Student: The target is a thioesterase domain-containing protein from Mycolicibacterium mucogenicum.

Target sequence: MASSTLAIEVLQQRYDDAVTATNGLGIAARLLEFSPGRLTVTASLDRFVRPGGTIPGPVQVTLVDGLSWLLLVAHMPEGADAYTTDMSVQFLRAVPLGEVTATLVIERLGSSRAVVTTVIAPLQDPDHAIAHLVLGFALRGNRPSS

Starting minibinder: DDDDDDDDYFYVSVFIDKKGNISVAGFDDLDPGEDMKVEIDKDGNIYLIFEGERYPAKRNKFGVPVVVVPRRR

In silico complex, binder last:
């Protein structure tokens, strides 16, 4: 059996567990596709809508941070971890009601550092990105200190 | 070499699609693909063959086989 299909179910479970563990900070997402260096998800940010009908842009960062972590550790040995060191975000359009997609790509995964880029777009309008994100990470394995 | 942070290793993830095609993913500065081969033994254990050495892959908690490859000269 191809490992990509089985891995997405396990990834989904691990992501759901991580969301639960953040005591309300995490954002639920449904994993659509997992392949070498790439993760595509859909999520609804509607629960964050404010009384004026807008969804705050920064919730997109929370979503992508968790998913970037998941994508990275999925490509690393058991016990490895990743810690966000920097974020760059361009908020291009208001967050719409309904589902959005996030397409995450590993741009770099070395032994100590990683970079993940993300494009967020409405599910029903994928050609009109609502945000572009670049997240940097420091990586930690189970190596003894030098 | 006084720091905990070193680049002596890189990771290679092994992906096998539904048709049995094998691909490897390494996202370091180098393209490892030309001299990398994957072997699967009769028990289903996965190995990366790289520069004349044989490295066992271990599945992480997501089921992805990952190989840690030394970056030594």
């Amino acid at each position: 059996m191809a490992s990509s299909t089985l891995a997405i179910e396990v990834l989904q479970q691990r992501y759901d567990d991580a969301v639960t563990a953040t005591n309300g900070l995490g954002i639920a997402a449904r994993l659509l596709e997992f392949s070498p260096g790439r993760l595509t998800v859909t999520a609804s940010l509607d629960r964050f809508v404010r009384p004026g009908g807008t969804i705050p842009g920064p919730v997109q960062v929370t979503l992508v941070d968790g998913l970037s972590w998941l994508l990275l550790v999925a490509h690393m040995p058991e016990g490895a971890d990743a810690y966000t060191t920097d974020m760059s975000v361009q908020f291009l359009r208001a967050v719409p009601l309904g589902e959005v997609t996030a397409t995450l790509v590993i741009e770099r995964l070395g032994s100590s550092r990683a970079v993940v880029t993300t494009v967020i777009a409405p599910l029903q309008d994928p050609d009109h990105a609502i945000a572009h994100l670049v997240l940097g990470f420091a990586l930690r394995g189970n190596r003894p200190s030098s | 070499d006084d720091d905990d942070d070193d680049d002596d290793y890189f990771y290679v993830s092994v992906f096998i699609d539904k048709k049995g095609n094998i691909s490897v993913a390494g996202f370091d500065d180098l393209d490892p693909g030309e001299d990398m081969k994957v072997e699967i033994d009769k028990d289903g254990n996965i190995y990366l063959i790289f520069e004349g050495e044989r490295y066992p892959a271990k599945r992480n908690k997501f089921g992805v086989p990952v190989v840690v490859v030394p970056r030594r000269r």

All structures and binding changes here are computed predictions, not measurements.

Is binding better after the binder swaps D3S, Y9F and F62Y, or not?

Tutor: Not better; it is predicted to be about the same, so the starting design remains the baseline. Position 3 makes no lasting contact, and strand residue 9 rests against target R143 with or without its hydroxyl. In its loop, Y62 keeps the phenylalanine's contacts with target helix residues L11, R14, L70, V73 and A74, but loses V10.

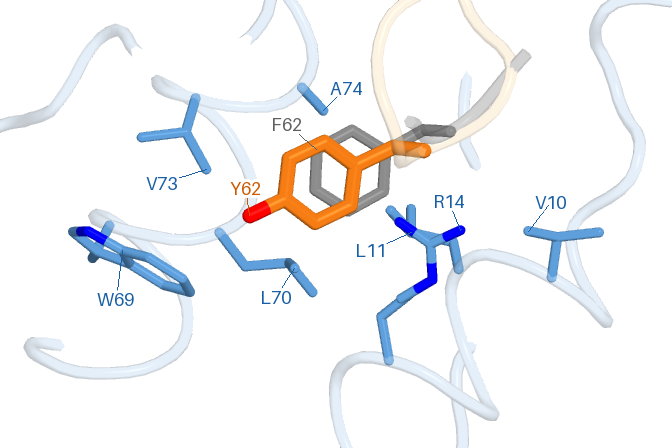
F62Y, with the old side chain gray, the new one orange, and target residues including L11, R14 and L70 blue. Only one of the repeated predictions is pictured each time, with dashes for its possible hydrogen bonds; some don't hold up in repeat predictions, and the text doesn't count them.

Student: Is binding worse or better with D7L?

Tutor: Neither; the prediction hardly moves, and the baseline stays. Loop residue D7 only grazes target S111, and leucine finds no steady partner. Binder D8 takes over from D6 in hydrogen bonding to S111.

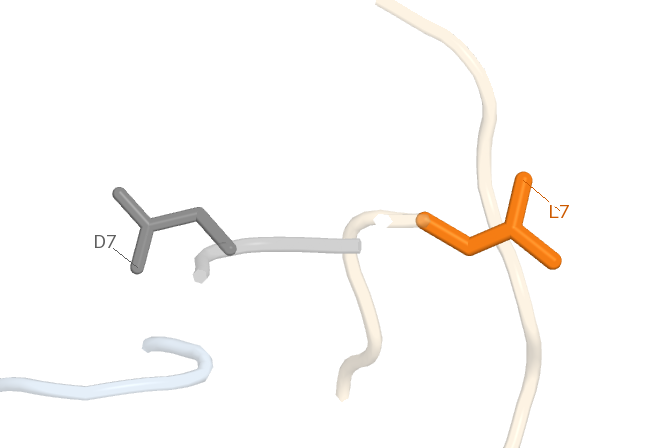
D7L, with the old binder overlaid on the new pose and no target residue near enough to draw.

Student: In which direction do D8R, Y9F and N60S push binding?

Tutor: Downward, in the prediction, with no reliable placement of the binder. D8 only brushes target S111, whereas strand residue N60 hydrogen bonds to the backbone of target A74 and M76. Serine may be too short to do that, though it isn't tested alone.

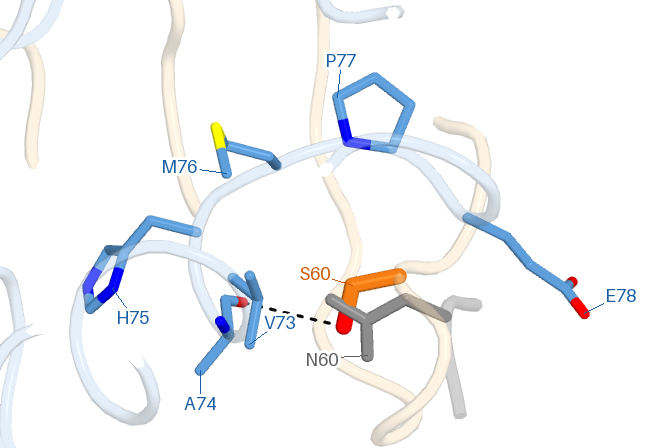
N60S beside target A74, M76 and E78.

Student: Would Y9W, S13P and V68P disrupt binding?

Tutor: Yes, predicted binding falls and the pose becomes uncertain. In the baseline, Y9 meets target R143, S13 hydrogen bonds to the backbone of target H75, and V68 touches target P77. All sit in strands, where proline removes a backbone hydrogen bond donor, so the binder's sheet may suffer.

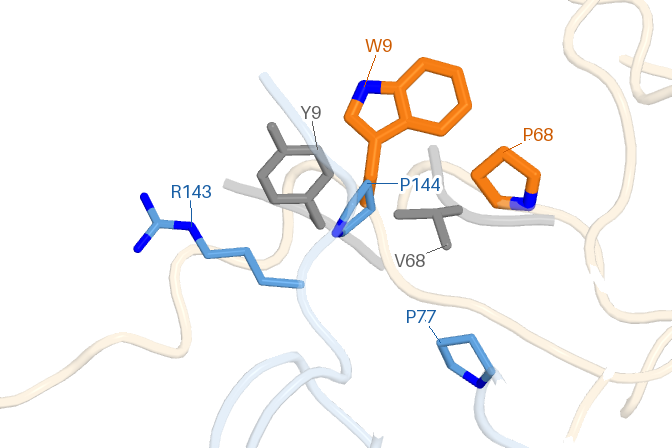
Y9W and V68P with target P77, R143 and P144.

Student: Is binding better after S23F, D28L and V66Q, or not?

Tutor: No, it is predicted to be far worse, without a trustworthy pose. S23 and D28 make only glancing contacts, but strand residue V66 lies against target M76 and P77. A polar glutamine may suit that nonpolar patch poorly, although the other swaps could contribute.

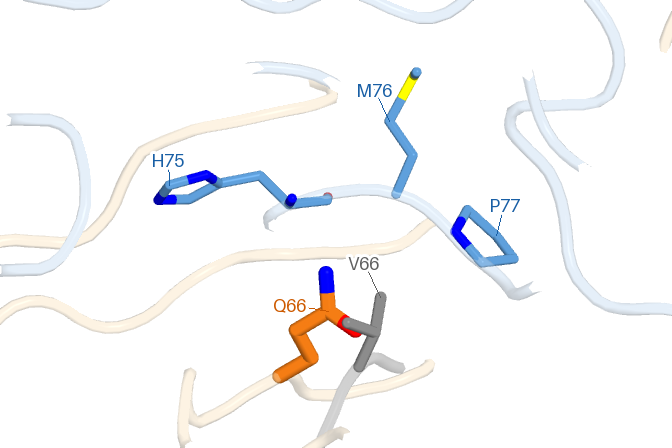
V66Q near target H75, M76 and P77.

Student: Is binding worse or better with D4S, F15N and N60S?

Tutor: Far worse, by prediction, and no dependable pose emerges. D4 has no regular partner, but strand residue F15 covers target F34, S35, P36 and H75. Losing that ring along with the N60 amide plausibly removes both nonpolar packing and hydrogen bonds.

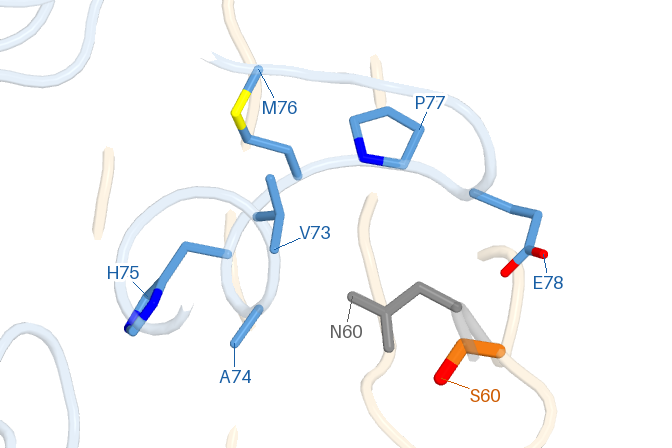
N60S near target A74, M76 and E78, with the variant overlaid on the earlier pose.

Student: In which direction do Y9F, L48V and K61E push binding?

Tutor: Upward, the prediction says, and this variant becomes the baseline. Loop residue K61 lies against target R14, positive beside positive, whereas E61 forms a salt bridge with it. F9 adds target S111 and P144 to its R143 contact, and position 48 stays off the interface. Removing the like charge is an appealing explanation, but no swap is isolated.

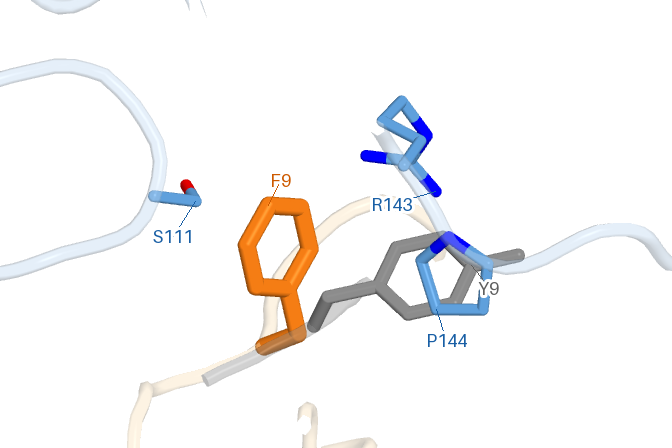
Y9F with target S111, R143 and P144.

Student: Would S13Q disrupt binding?

Tutor: No, it enhances predicted binding and joins the baseline. Like serine, glutamine touches target H75 and hydrogen bonds to its backbone. The gains appear nearby: binder F27 reaches target P36 and regains a backbone hydrogen bond with target L109, while binder D29 forms a salt bridge with target R108. The longer side chain may let that loop settle better.

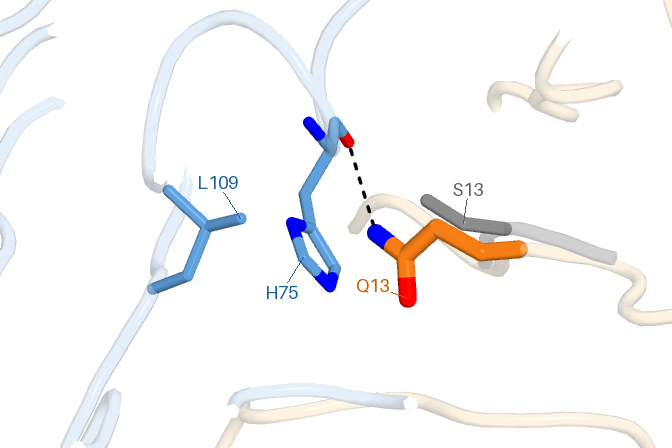
S13Q beside target H75 and L109.

Student: Is binding better after F27Y, or not?

Tutor: No, it is predicted to be worse, so F27 stays. This loop ring sits among target P36, G37, H75, I106 and L109. Tyrosine keeps those contacts and adds hydrogen bonds to the backbone of P36 and G37, so the contacts don't explain the drop. Perhaps burying a hydroxyl costs more than those bonds repay.

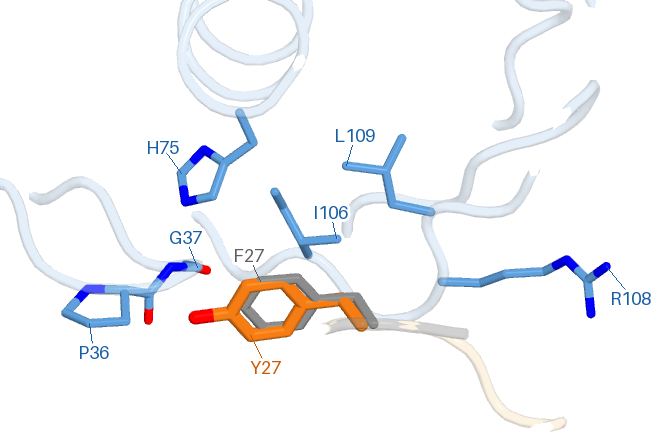
F27Y among target P36, G37, H75, I106 and L109.

Student: Is binding worse or better with D28Y?

Tutor: Neither; it is modelled as about level, and the baseline holds. Aspartate and tyrosine both just skim target R108 and L109. Binder F27 picks up a contact with R108, to no evident benefit.

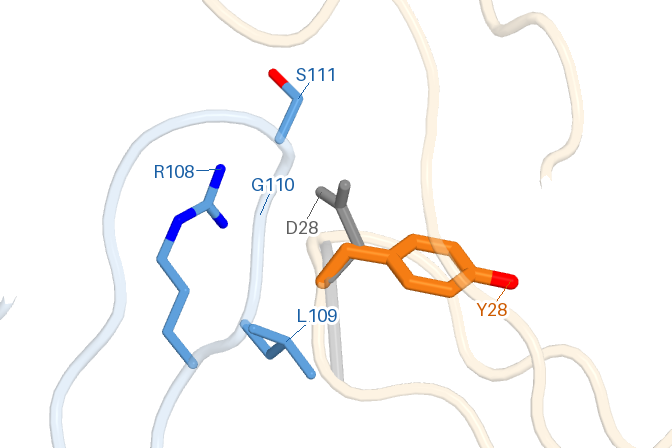
D28Y near target R108, L109, G110 and S111.

Student: In which direction do D17E, V64A and P65K push binding?

Tutor: Sharply downward, as computed, leaving no credible pose. In the baseline, D17 grazes target S4, V64 touches target T5 and L6, and P65 also meets T5. Shrinking the valine and replacing a rigid proline with a flexible, charged lysine may loosen the strand's fit against the target's N-terminus.

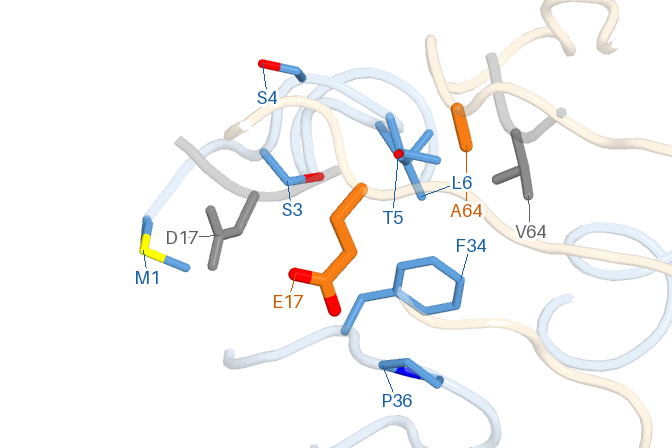
D17E and V64A near target S4, T5 and L6, with the variant overlaid on the earlier pose.

Student: Would Q13S, K58V and F62Y disrupt binding?

Tutor: Yes, binding is predicted to weaken. S13 keeps the hydrogen bond to target H75 but no longer nestles against it, and binder I16 loses its hydrogen bonds to target T5. Y62 trades target L70 for V10, while position 58 stays clear of the target. Since glutamine helps on its own, reversing that swap is the likeliest cause.

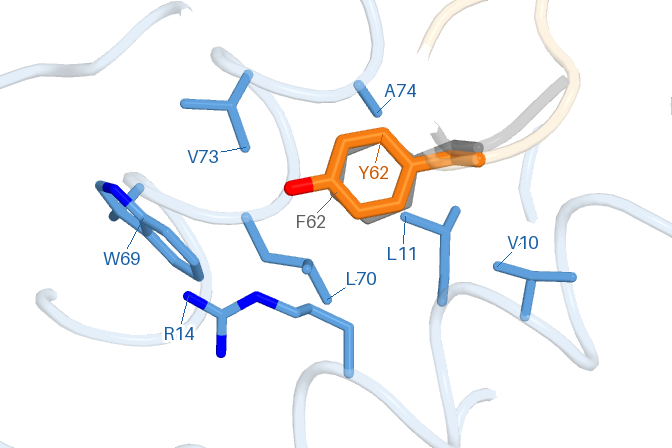
F62Y with target V10, L11, R14, L70, V73 and A74.

Student: Is binding better after Y11A, V64Q and V66S, or not?

Tutor: No, the prediction is far worse, and the binder's position is unresolved. Y11 and V66, on separate strands, both cover target M76 and P77, while V64 meets target T5 and L6. Smaller or more polar replacements probably strip away much of that nonpolar contact.

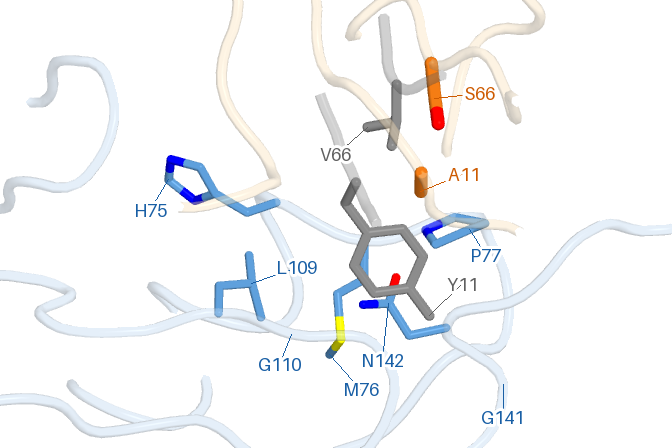
Y11A and V66S near target M76, P77 and L109.

Student: Is binding worse or better with D35L, F62Y and V67A?

Tutor: Better, by prediction, making this the new baseline. Positions 35 and 67 have no lasting target contact, and Y62 touches the same helix residues as F62. Binder E61 exchanges its salt bridge with target R14 for a hydrogen bond to the backbone of target G79, so that bridge seems dispensable. The contacts don't explain the gain, and F62Y also appears in level and weaker variants.

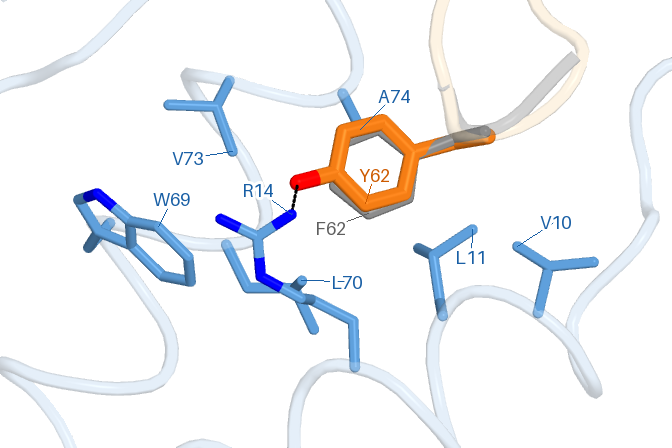
F62Y against target L11, R14, L70, V73 and A74.

Student: In which direction do F27Y, G33K and M36L push binding?

Tutor: Downward, in the prediction. Loop positions 33 and 36 stay off the interface. Y27 again hydrogen bonds to the backbone of target P36 and G37, this time losing the ring's contact with P36. The result agrees with F27Y alone, suggesting that this pocket prefers a plain ring.

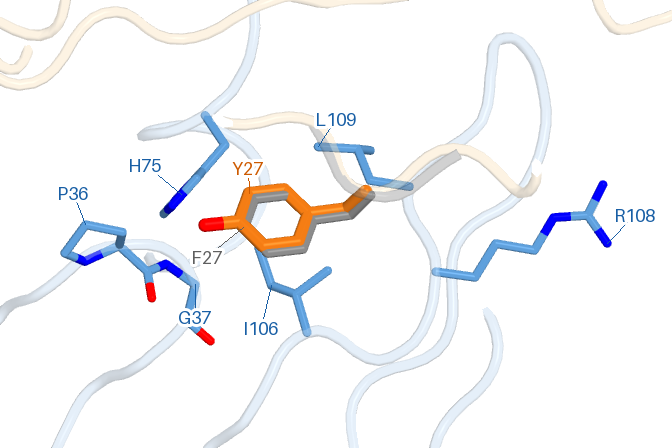
F27Y with target P36, G37, H75, I106 and L109.

Student: Would D3P disrupt binding?

Tutor: No, predicted binding looks undisturbed, and the baseline is kept. Neither residue holds a contact with the target, and this terminal loop probably has no regular structure for proline to break.

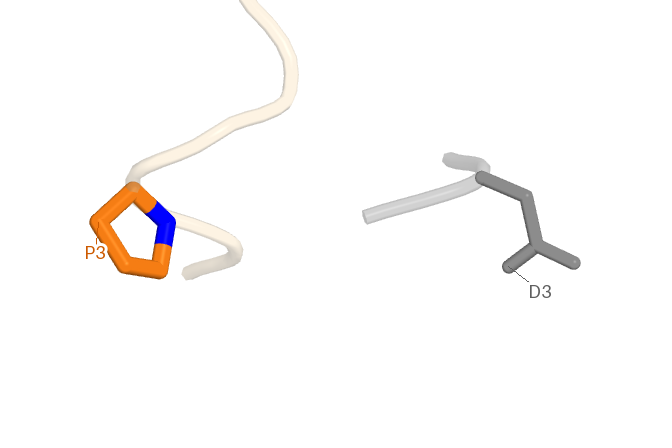
D3P, with the old binder overlaid on the new pose and no target residue within drawing range.

Student: Is binding better after I16V, N45D and Y62D, or not?

Tutor: No, it is computed to be far worse, with no convincing pose. I16 bonds to target T5 through its backbone, which valine could also do, and N45 is off the interface. Y62D is the main suspect, since it puts a small, charged group where a ring meets target L11, L70, V73 and A74.

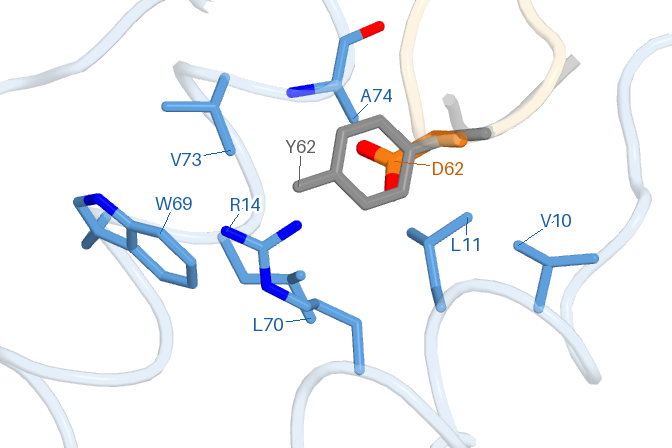
Y62D among target L11, R14, L70, V73 and A74, with the variant overlaid on the earlier pose.

Student: Which design comes out best overall?

Tutor: The one carrying Y9F, S13Q, D35L, L48V, K61E, F62Y and V67A. It is predicted to bind far better than the starting design, with a confidently modelled interface.

Its sequence: DDDDDDDDFFYVQVFIDKKGNISVAGFDDLDPGELMKVEIDKDGNIYVIFEGERYPAKRNEYGVPVAVVPRRR

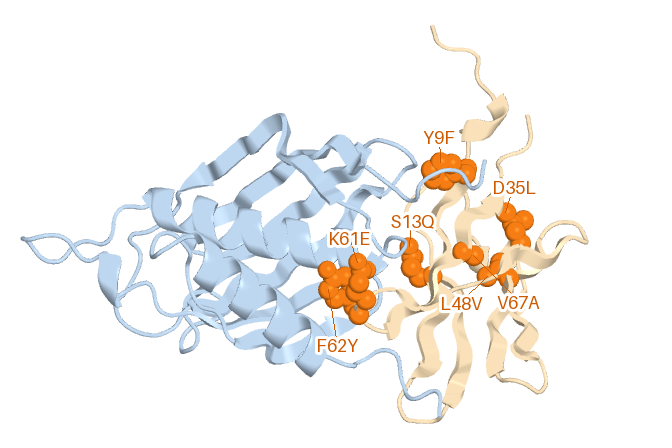
The final complex, with the target pale blue, the binder pale orange and the side chains changed from the start as orange spheres.

Student: What does this target want from a binder?

Tutor: The predictions favor nonpolar contact at several patches. On the binder, that means phenylalanine or tyrosine at 62 against the target's helices, F27 beside target I106 and L109, F15 over target F34 and P36, and Y11 and V66 covering target M76 and P77. Binder V64 and P65 meet target F34 and T5.

They also favor amides, Q13 and N60, that hydrogen bond to the target's backbone from A74 to M76. Binder D28 and D29 pair with target R108, though D28 seems replaceable. E61 is carried forward, but it ends up near the like-charged target E78, so its value is uncertain.

The predictions disfavor a hydroxyl on the ring at 27, prolines in the contacting strands, and small or polar replacements at the nonpolar patches. Only the preferences for Q13 and F27 rest on single swaps; the others are inferred from contacts and combined swaps.